The target is a cupin type-2 domain-containing protein from Flavobacteriaceae.

Target sequence: MYQINDTIKNQAFNKLQVSKLNDGPAETLLISLEKDATFPEHTAPRDAQIIVLEGEINFHINSEVYPIKTHQDFKFPKDIPHWVKAMENSKFLIIR

Starting antibody Fv, with heavy (HC) and light (LC) chains each numbered sequentially: VH: DVQLQESGPSLVKPSQTLSLTCSVTGDSDDDDNLSWIRKFPGNRLEYMGFVINSVITYYNPSLKSRISITRDTSKNQYYLDLNSVTTEDTATYYCANENLEYWGQGTLVTVSA VL: DIVLTQSPATLSVTPGNSVSLSCRASQSVRNRLHWYQQKSHESPRLLIKYASTLESGIPSRFSGSGSGTDFTLSINSVETEDFGMYFCQQDKKYPVTFGGGTKLEIK

In silico complex, binder last:
Amino acid sequence: MYQINDTIKNQAFNKLQVSKLNDGPAETLLISLEKDATFPEHTAPRDAQIIVLEGEINFHINSEVYPIKTHQDFKFPKDIPHWVKAMENSKFLIIR
Amino acid sequence: DVQLQESGPSLVKPSQTLSLTCSVTGDSDDDDNLSWIRKFPGNRLEYMGFVINSVITYYNPSLKSRISITRDTSKNQYYLDLNSVTTEDTATYYCANENLEYWGQGTLVTVSA
Amino acid sequence: DIVLTQSPATLSVTPGNSVSLSCRASQSVRNRLHWYQQKSHESPRLLIKYASTLESGIPSRFSGSGSGTDFTLSINSVETEDFGMYFCQQDKKYPVTFGGGTKLEIK
């Protein structure tokens, strides 16, 4: 049965919150990152894409900083350490 | 209501792997995450790391590659493995939610020959 | 790592009196400083989040203040159930770190 999902709409801001929206051939994660909170340094197991749904984040990789704003996307490779700082309450997808 | 309970051996020999389980009961939402924290003799607390959604992990650099935090989704249990322990790893080990808002009761692990 | 230094290490107080506990950070954590209480044989209990926001269910005699590097937990009219350890914790920068604690004991 097909169903409308409200997870993106309803996921709260409380430091770092993560939900898995899709776990098929591609994985889609929803991140809610409270203003001034950090998604600490980690790696992705596959090449990934970030899509910012609301807010603004600073994406840190290889000692560089990429500010990504609402409705912008950004791609990054697997196995490279990265971390994220939210400049505002932000929701973004990670597709990988 | 979420309840967290640590379990595992209370005594581990040096050079072995310390393995602990955190069991989660009572809640289903926003509970796909867990952190491990330990308290050394002398009341020093150390954040060890977290796992979120079985796919995102963070480990304190002080523990390097010695630590592994995992989840068994079928049992609603989380695991801590700490390799190559020494007497300096003697501590009370706590599990908590990722944001450290609610904690288990803790389990004392002694590393001794 | 951000080092949190708590003082005093031990604070003796007669119930009914008020106390202040200090936490100093080695670099600014802005308002991302939280306070916990831990009594003997219990797990830590969140008291104050974001320097000054009282956690639900915590008595109003607890309050927090400060920002940046200097933070204070105040307990107005200490009660006998307040004795135990108090820790500050920061999550501005990973790894999350805790202070060394202040033991609040009966005078």
């Amino acid at each position: 049965m097909y169903q409308i999902n409200d997870t993106i709409k309803n996921q709260a801001f409380n430091k770092l919150q993560v939900s898995k929206l899709n776990d098929g051939p591609a994985e889609t994660l929803l991140i809610s990152l409270e203003k001034d909170a950090t998604f600490p340094e980690h790696t992705a197991p596959r090449d990934a894409q970030i899509i910012v749904l609301e807010g603004e984040i600073n994406f840190h990789i290889n000692s560089e900083v990429y500010p990504i704003k609402t409705h912008q996307d950004f791609k990054f490779p697997k196995d490279i350490p990265h971390w994220v700082k939210a400049m505002e309450n932000s929701k973004f997808l990670i597709i990988r | 209501d979420v309840q967290l309970q640590e379990s595992g051996p209370s005594l581990v020999k040096p050079s072995q792997t310390l393995s602990l389980t955190c069991s989660v009961t009572g809640d289903s939402d926003d509970d796909d995450n867990l952190s491990w924290i330990r308290k050394f003799p002398g009341n020093r607390l150390e954040y060890m790391g977290f796992v979120i959604n079985s796919v995102i992990t963070y480990y304190n650099p002080s523990l390097k590659s010695r630590i592994s935090i995992t989840r068994d989704t079928s049992k609603n249990q989380y695991y801590l493995d700490l390799n190559s322990v020494t007497t300096e790893d003697t501590a009370t080990y706590y599990c908590a939610n990722e944001n450290l808002e609610y904690w288990g009761q803790g389990t004392l692990v002694t590393v001794s020959a | 790592d951000i080092v949190l230094t708590q003082s005093p290490a031990t604070l003796s107080v007669t119930p009914g009196n008020s106390v202040s506990l200090s936490c100093r950070a080695s670099q600014s954590v802005r308002n991302r400083l939280h306070w916990y209480q831990q009594k003997s044989h219990e797990s830590p209990r969140l008291l104050i989040k974001y320097a000054s926001t009282l956690e639900s269910g915590i008595p109003s005699r607890f309050s927090g203040s400060g920002s940046g590097t200097d933070f204070t937990l105040s307990i107005n009219s200490v009660e006998t159930e307040d004795f135990g350890m108090y820790f500050c914790q920061q999550d501005k920068k990973y790894p999350v770190t805790f202070g060394g604690g202040t033991k609040l004991e009966i005078k």

All structures and binding outcomes here are computed predictions, not measurements.

## Design 1: HC 50 and LC 92

What is the predicted binding outcome of HC F50M with LC K92I?

Result: A large reduction. HC Phe50 starts against target Pro40, and LC Lys92 near the like-charged target Lys85. The variant has no reliable pose, but losing a flat ring against proline may outweigh any relief from repulsion.

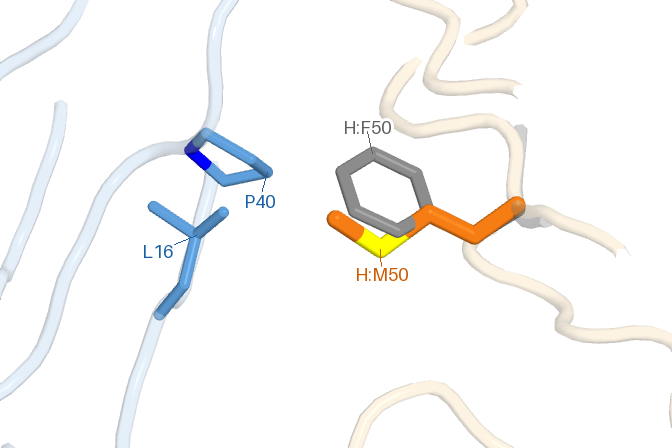
HC F50M overlaid on the earlier pose near Leu16 and Pro40, with the old side chain gray, the new one orange and target residues blue. Each close-up shows one of several predicted models, with close polar atoms joined by dashes; the text goes by what most predictions agree on, which may be fewer bonds.

## Design 2: HC 50 and 58

True or false: HC F50M with HC Y58F boosts predicted affinity.

Result: False; it falls sharply. Both original CDR-H2 rings rest on target Pro40, and the model cannot place this variant with confidence. Met50 is again a suspect, though it is never tested alone.

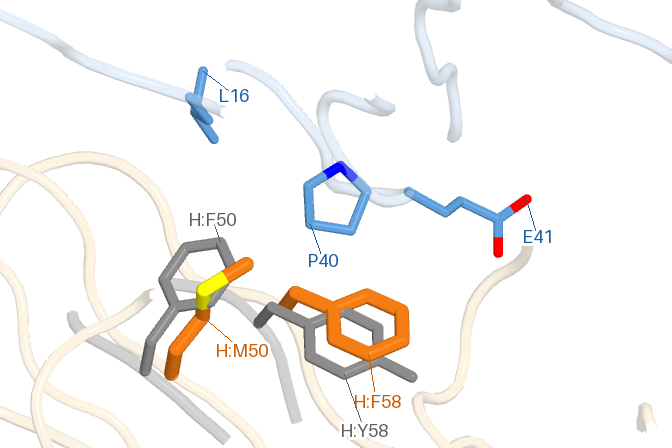
HC Y58F and F50M near target Leu16, Pro40 and Glu41.

## Design 3: LC 30 and 32

Is LC R30E with LC R32K harmful or helpful to the modelled complex?

Result: Harmful. In CDR-L1, Glu30 turns a salt bridge with target Asp36 into a meeting of negative charges, a likely cost. Lys32 pairs with target Glu34 but gives up the arginine's packing against target Asp36 and Ala37. Hydrogen bonds to target Asn14 and Glu34 also disappear.

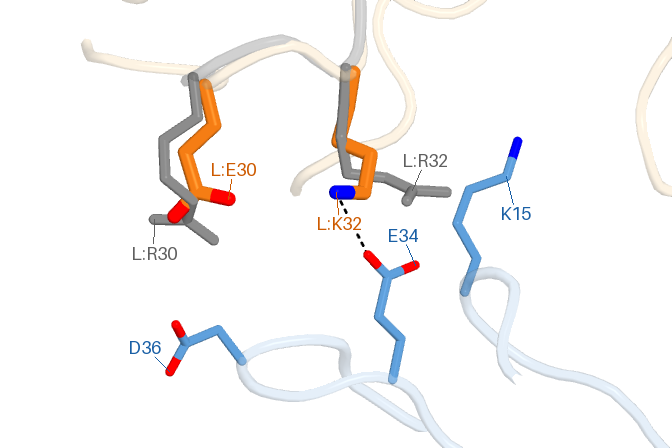
LC R32K and R30E by target Lys15, Glu34 and Asp36, with the old binder overlaid on the new pose.

## Design 4: HC 58 and LC 94

Would the HC Y58M, LC Y94I variant be predicted to bind less well than the working design?

Result: Yes, less well. Both tyrosines contact target Pro40, and LC Tyr94 also covers target Thr38. No dependable pose emerges, but aliphatic chains may be poor stand-ins for these broad rings.

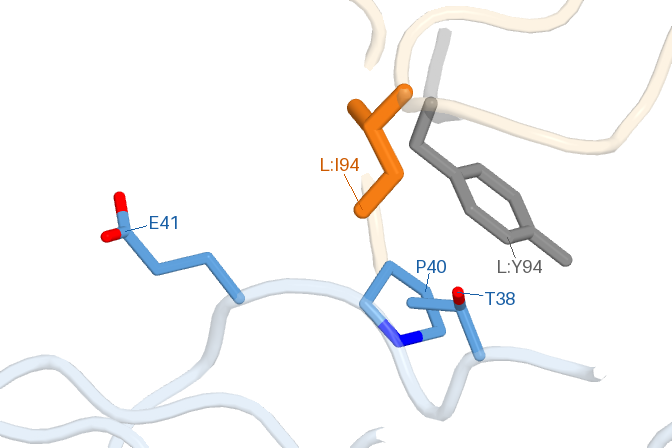
LC Y94I overlaid on the earlier pose near target Thr38, Pro40 and Glu41.

## Design 5: HC 99 and LC 94

Is the HC N99Y, LC Y94L variant expected to bind worse?

Result: Yes, far worse. HC Asn99, in CDR-H3, hydrogen-bonds to the backbone of target Asn14 and lies against target Lys15. Enlarging it while removing the LC Tyr94 ring leaves the pose uncertain, and either substitution could be responsible.

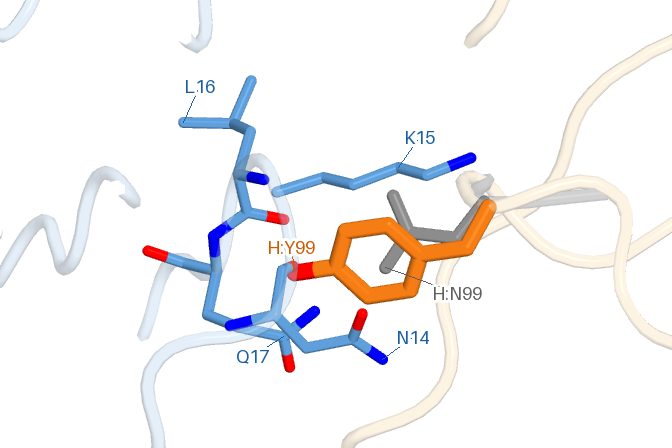
HC N99Y overlaid on the earlier pose beside target Asn14, Lys15, Leu16 and Gln17.

## Design 6: HC 98 and LC 91

What do HC E98K and LC D91R do to predicted binding?

Result: A large reduction. HC Glu98 only grazes target Leu16, but LC Asp91 forms a salt bridge with target Lys15. Arginine there would probably repel the lysine, although there is no trustworthy pose to check.

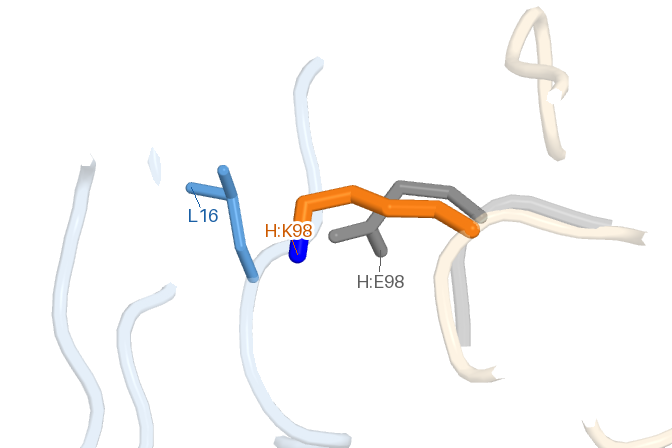
HC E98K overlaid on the earlier pose near target Leu16.

## Design 7: HC 53 and 58

True or false: HC N53A with HC Y58M raises predicted affinity.

Result: False; it goes down. Ala53 touches target Val18 but cannot make the asparagine's hydrogen bond to its backbone. Met58 leaves target Pro40 for His42. The pose shifts, and HC Asn99 loses its hold on target Asn14 and Lys15, which new CDR-H2 contacts apparently fail to offset.

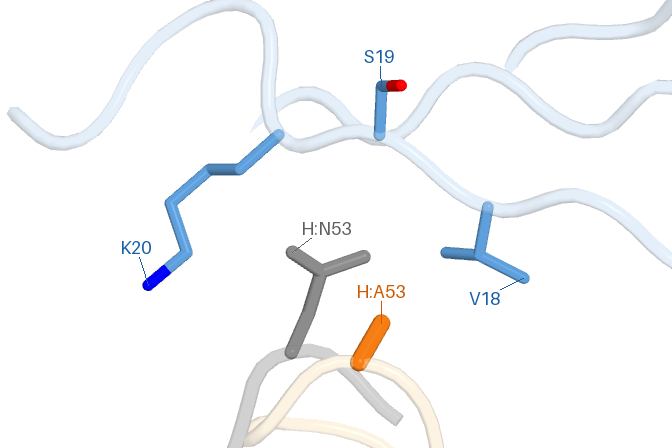
HC N53A beside target Val18, Ser19 and Lys20.

## Design 8: LC 94

Does LC Y94A harm or help the modelled complex?

Result: It is very harmful. Alanine removes the CDR-L3 ring covering target Thr38 and Pro40, and no convincing pose remains. This lone substitution shows that the model depends on the tyrosine, probably for its packing.

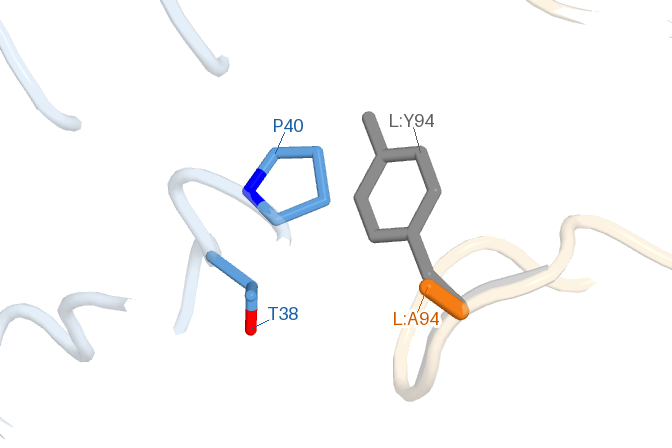
LC Y94A overlaid on the earlier pose near target Thr38 and Pro40.

## Design 9: HC 55 and LC 31

Would HC V55D with LC N31S bind less well than the working design in the model?

Result: No, far better, and both substitutions carry forward. HC Val55 only brushes target Glu27 and Arg96, whereas Asp55 forms a salt bridge with Arg96, despite sitting near the negative Glu27. HC Asn53 gains hydrogen bonds to target Lys20 and Glu27. LC position 31 makes no steady contact before or after, so Asp55 is the likelier contributor, though it is not isolated.

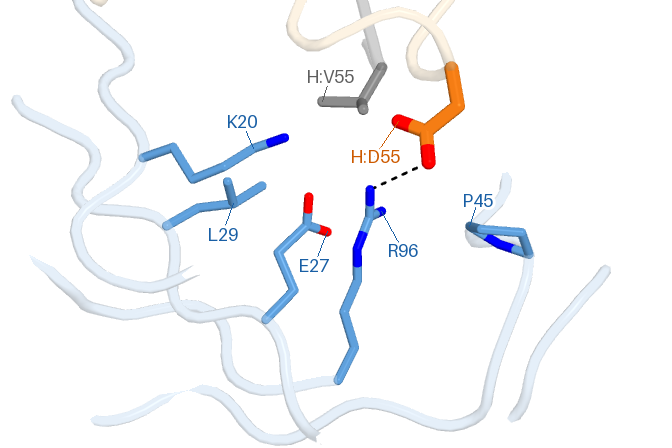
HC V55D among target Lys20, Glu27, Leu29, Pro45 and Arg96.

## Design 10: HC 50 and LC 34

Is the HC F50W, LC H34D variant expected to bind worse?

Result: No, about equally, so the working design stays. Trp50 keeps contact with target Pro40 and reaches Phe39, while Asp34 turns a hydrogen bond with target Lys15 into a salt bridge. Packing elsewhere against target Lys15 and Leu16 is lost, perhaps cancelling those gains.

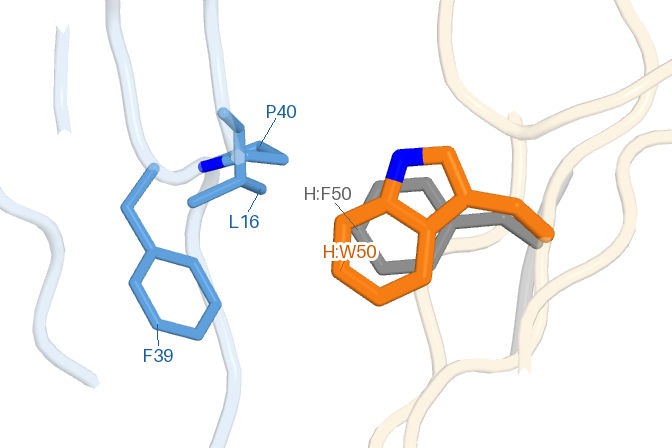
HC F50W near target Leu16, Phe39 and Pro40.

## Design 11: HC 52 and 53

What is the predicted outcome of HC I52T with HC N53R?

Result: A reduction. Thr52 keeps target Val18 but loses Leu16. Arg53 finds no steady partner, giving up the asparagine's hydrogen bonds to target Lys20 and Glu27, and the salt bridge from HC Asp55 to target Arg96 breaks. A long, positive side chain may fit poorly here.

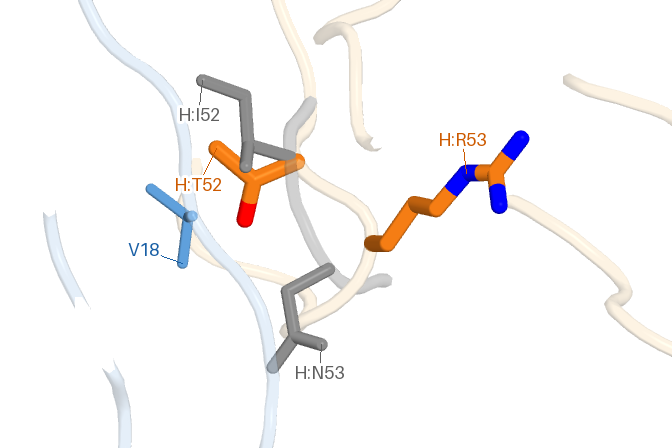
HC N53R and I52T near target Val18, with the old binder overlaid on the new pose.

## Design 12: HC 99 and LC 30

True or false: HC N99H with LC R30Y boosts predicted affinity.

Result: False; it drops steeply. In the working design, HC Asn99 bonds to the backbone of target Asn14 and Leu16, and LC Arg30 pairs with target Asp36. Rings at these positions may disrupt both anchors, but the variant's pose is too uncertain to tell.

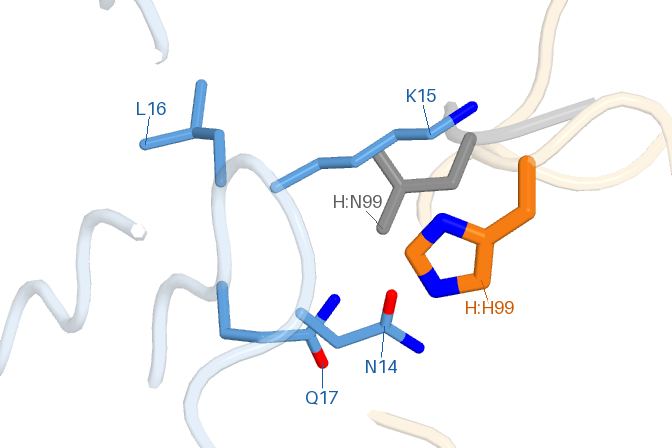
HC N99H beside target Asn14, Lys15, Leu16 and Gln17.

## Design 13: LC 92

Is LC K92N harmful or helpful to predicted binding?

Result: Harmful. Lys92 only skims target Thr38, and Asn92 makes no lasting contact, so local contacts explain little. The effect may be indirect: LC His34 loses its hydrogen bond to target Lys15, and LC Tyr94 picks one up.

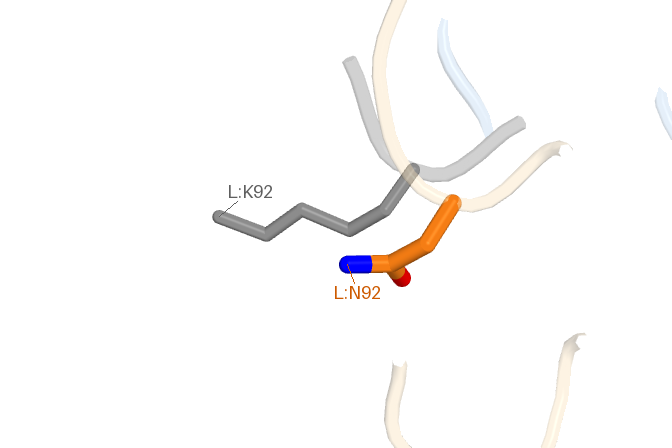
LC K92N, with no target residue close enough to draw.

## Design 14: HC 52 and 54

Would HC I52V with HC S54G be predicted to bind less well than the working design?

Result: No, better, and both substitutions are kept. Val52 stays on target Val18, while HC Phe50 takes up contact with target Leu16. Ser54 has no steady partner, but the Gly54 backbone hydrogen-bonds to target Arg96. HC Asn53 leaves target Lys20 and Glu27 and joins HC Asn33 in bonding to the target Val18 backbone. Together, the smaller residues may let CDR-H2 settle more snugly.

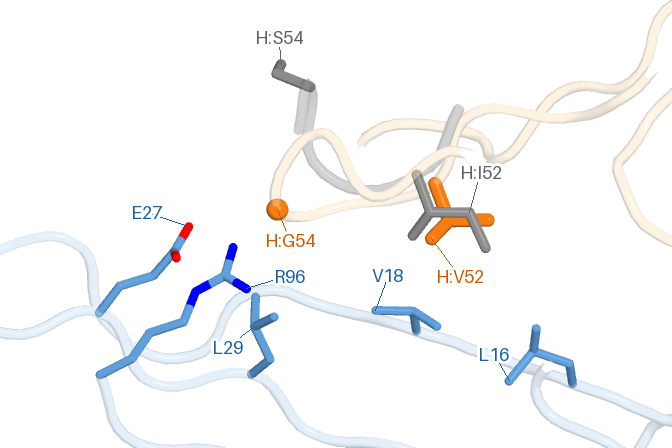
HC I52V and S54G near target Leu16, Val18, Glu27, Leu29 and Arg96.

## Design 15: HC 99

Is HC N99Y on its own expected to bind worse?

Result: Yes, far worse. Tyr99 keeps the bond to the target Asn14 backbone and adds one to Gln17, but loses the Leu16 backbone. HC Asn33 and Phe50 also lose contact with target Val18 and Leu16, respectively. The site seems to need a compact residue, which fits the earlier tyrosine and histidine results.

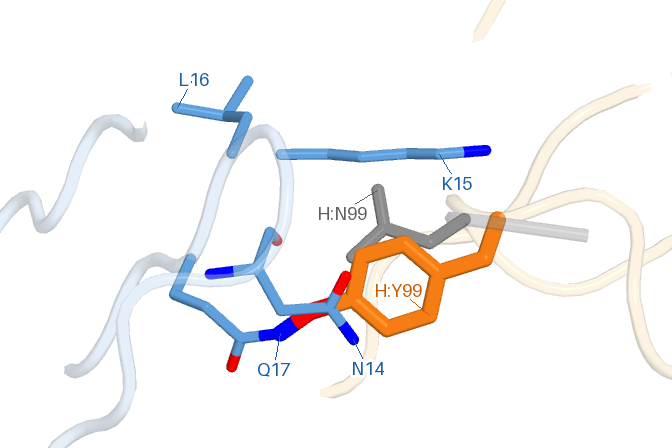
HC N99Y beside target Asn14, Lys15, Leu16 and Gln17.

## Design 16: LC 50

What is the predicted binding outcome of LC Y50F?

Result: A large reduction. Tyr50, in CDR-L2, lies against target Glu34 and hydrogen-bonds to it. Phenylalanine loses both interactions and only grazes target Asn14. The hydroxyl is the sole chemical difference, so it probably holds the ring in place.

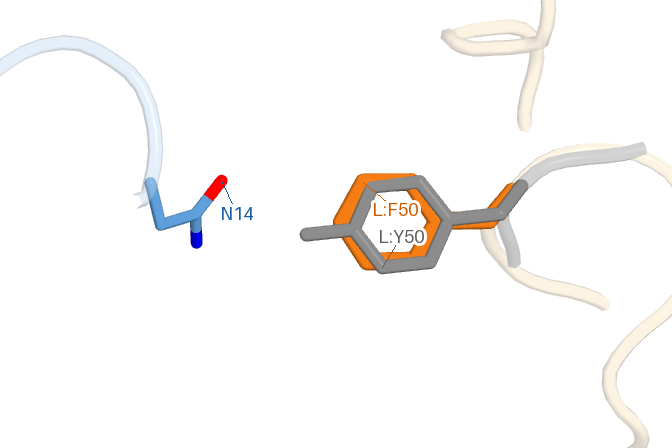
LC Y50F near target Asn14, with the old binder overlaid on the new pose.

## Design 17: HC 54 and LC 32

True or false: HC G54D with LC R32W increases predicted affinity.

Result: False; it goes down. Asp54 trades glycine's backbone bond to target Arg96 for a salt bridge with target Lys20. Trp32 packs more widely, reaching target Lys15, but loses the salt bridge that Arg32 makes with target Glu34 in the working design. The hydrogen bonds to the target Val18 backbone vanish too, suggesting that the snug heavy-chain fit is undone.

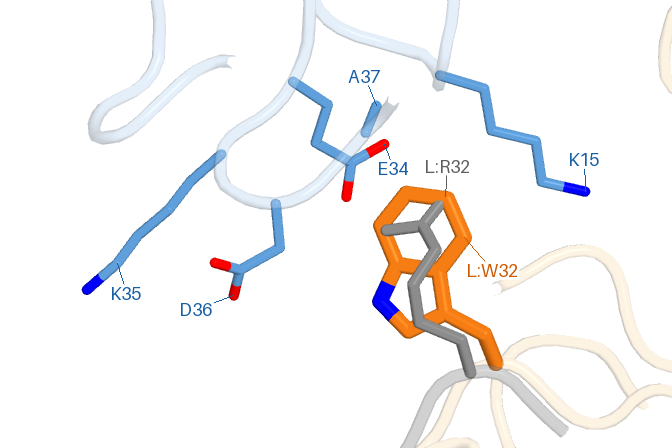
LC R32W among target Lys15, Glu34, Lys35, Asp36 and Ala37.

## Design 18: HC 98

Is HC E98V harmful or helpful to the modelled complex?

Result: Helpful, and it is kept. Glu98 presses against target Leu16, while Val98 has only a light touch. HC Phe50 gains contact with target Phe39, though LC Arg32 loses its salt bridge to target Glu34. The contacts don't clearly explain the gain; removing a charge beside a hydrophobic residue may help.

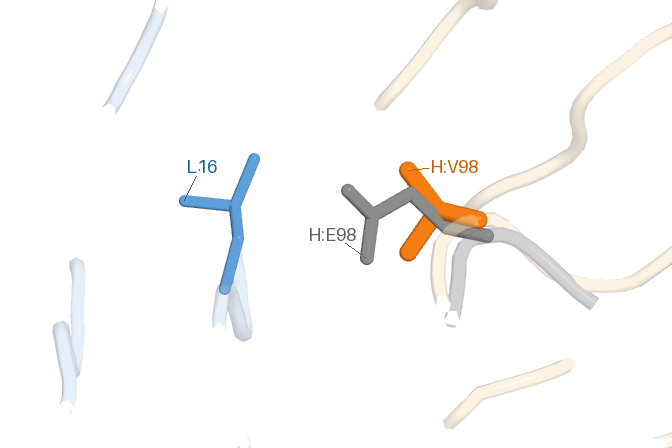
HC E98V near target Leu16.

## What this target wants

Design 18 is the best overall, with a confidently modelled interface and far better predicted binding than the start. It carries HC I52V, S54G, V55D and E98V, plus LC N31S.

Final sequence: VH: DVQLQESGPSLVKPSQTLSLTCSVTGDSDDDDNLSWIRKFPGNRLEYMGFVVNGDITYYNPSLKSRISITRDTSKNQYYLDLNSVTTEDTATYYCANVNLEYWGQGTLVTVSA VL: DIVLTQSPATLSVTPGNSVSLSCRASQSVRSRLHWYQQKSHESPRLLIKYASTLESGIPSRFSGSGSGTDFTLSINSVETEDFGMYFCQQDKKYPVTFGGGTKLEIK

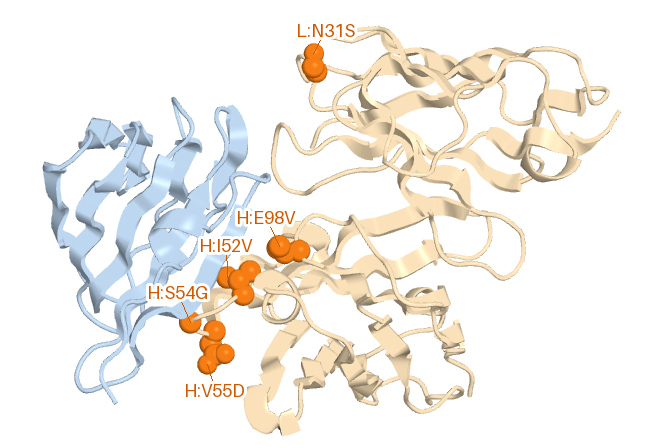
The final complex, with the target pale blue, the binder pale orange and side chains that differ from the start as orange spheres.

The predictions favor aromatic rings around target Pro40, supplied by HC Phe50, HC Tyr58 and LC Tyr94, with the clearest evidence for Tyr94. They also favor compact polar residues along the target backbone: HC Asn99 at Asn14 and Leu16, and HC Asn33 and Asn53 at Val18.

Small residues at HC 52 and 54 do well together, as does valine at HC 98. HC Asp55 arrives with a large predicted gain, although its salt bridge is not among the final contacts.

On the light chain, the preferred designs complement the target's charges: Asp91 and His34 meet target Lys15, Arg30 meets target Asp36, and the Tyr50 hydroxyl meets target Glu34.

The predictions argue against non-aromatic replacements around target Pro40, rings at HC 99, charge reversals at LC 30 or 91, and removing the LC Tyr50 hydroxyl. Even LC Lys92, with little direct contact, is better left as it is.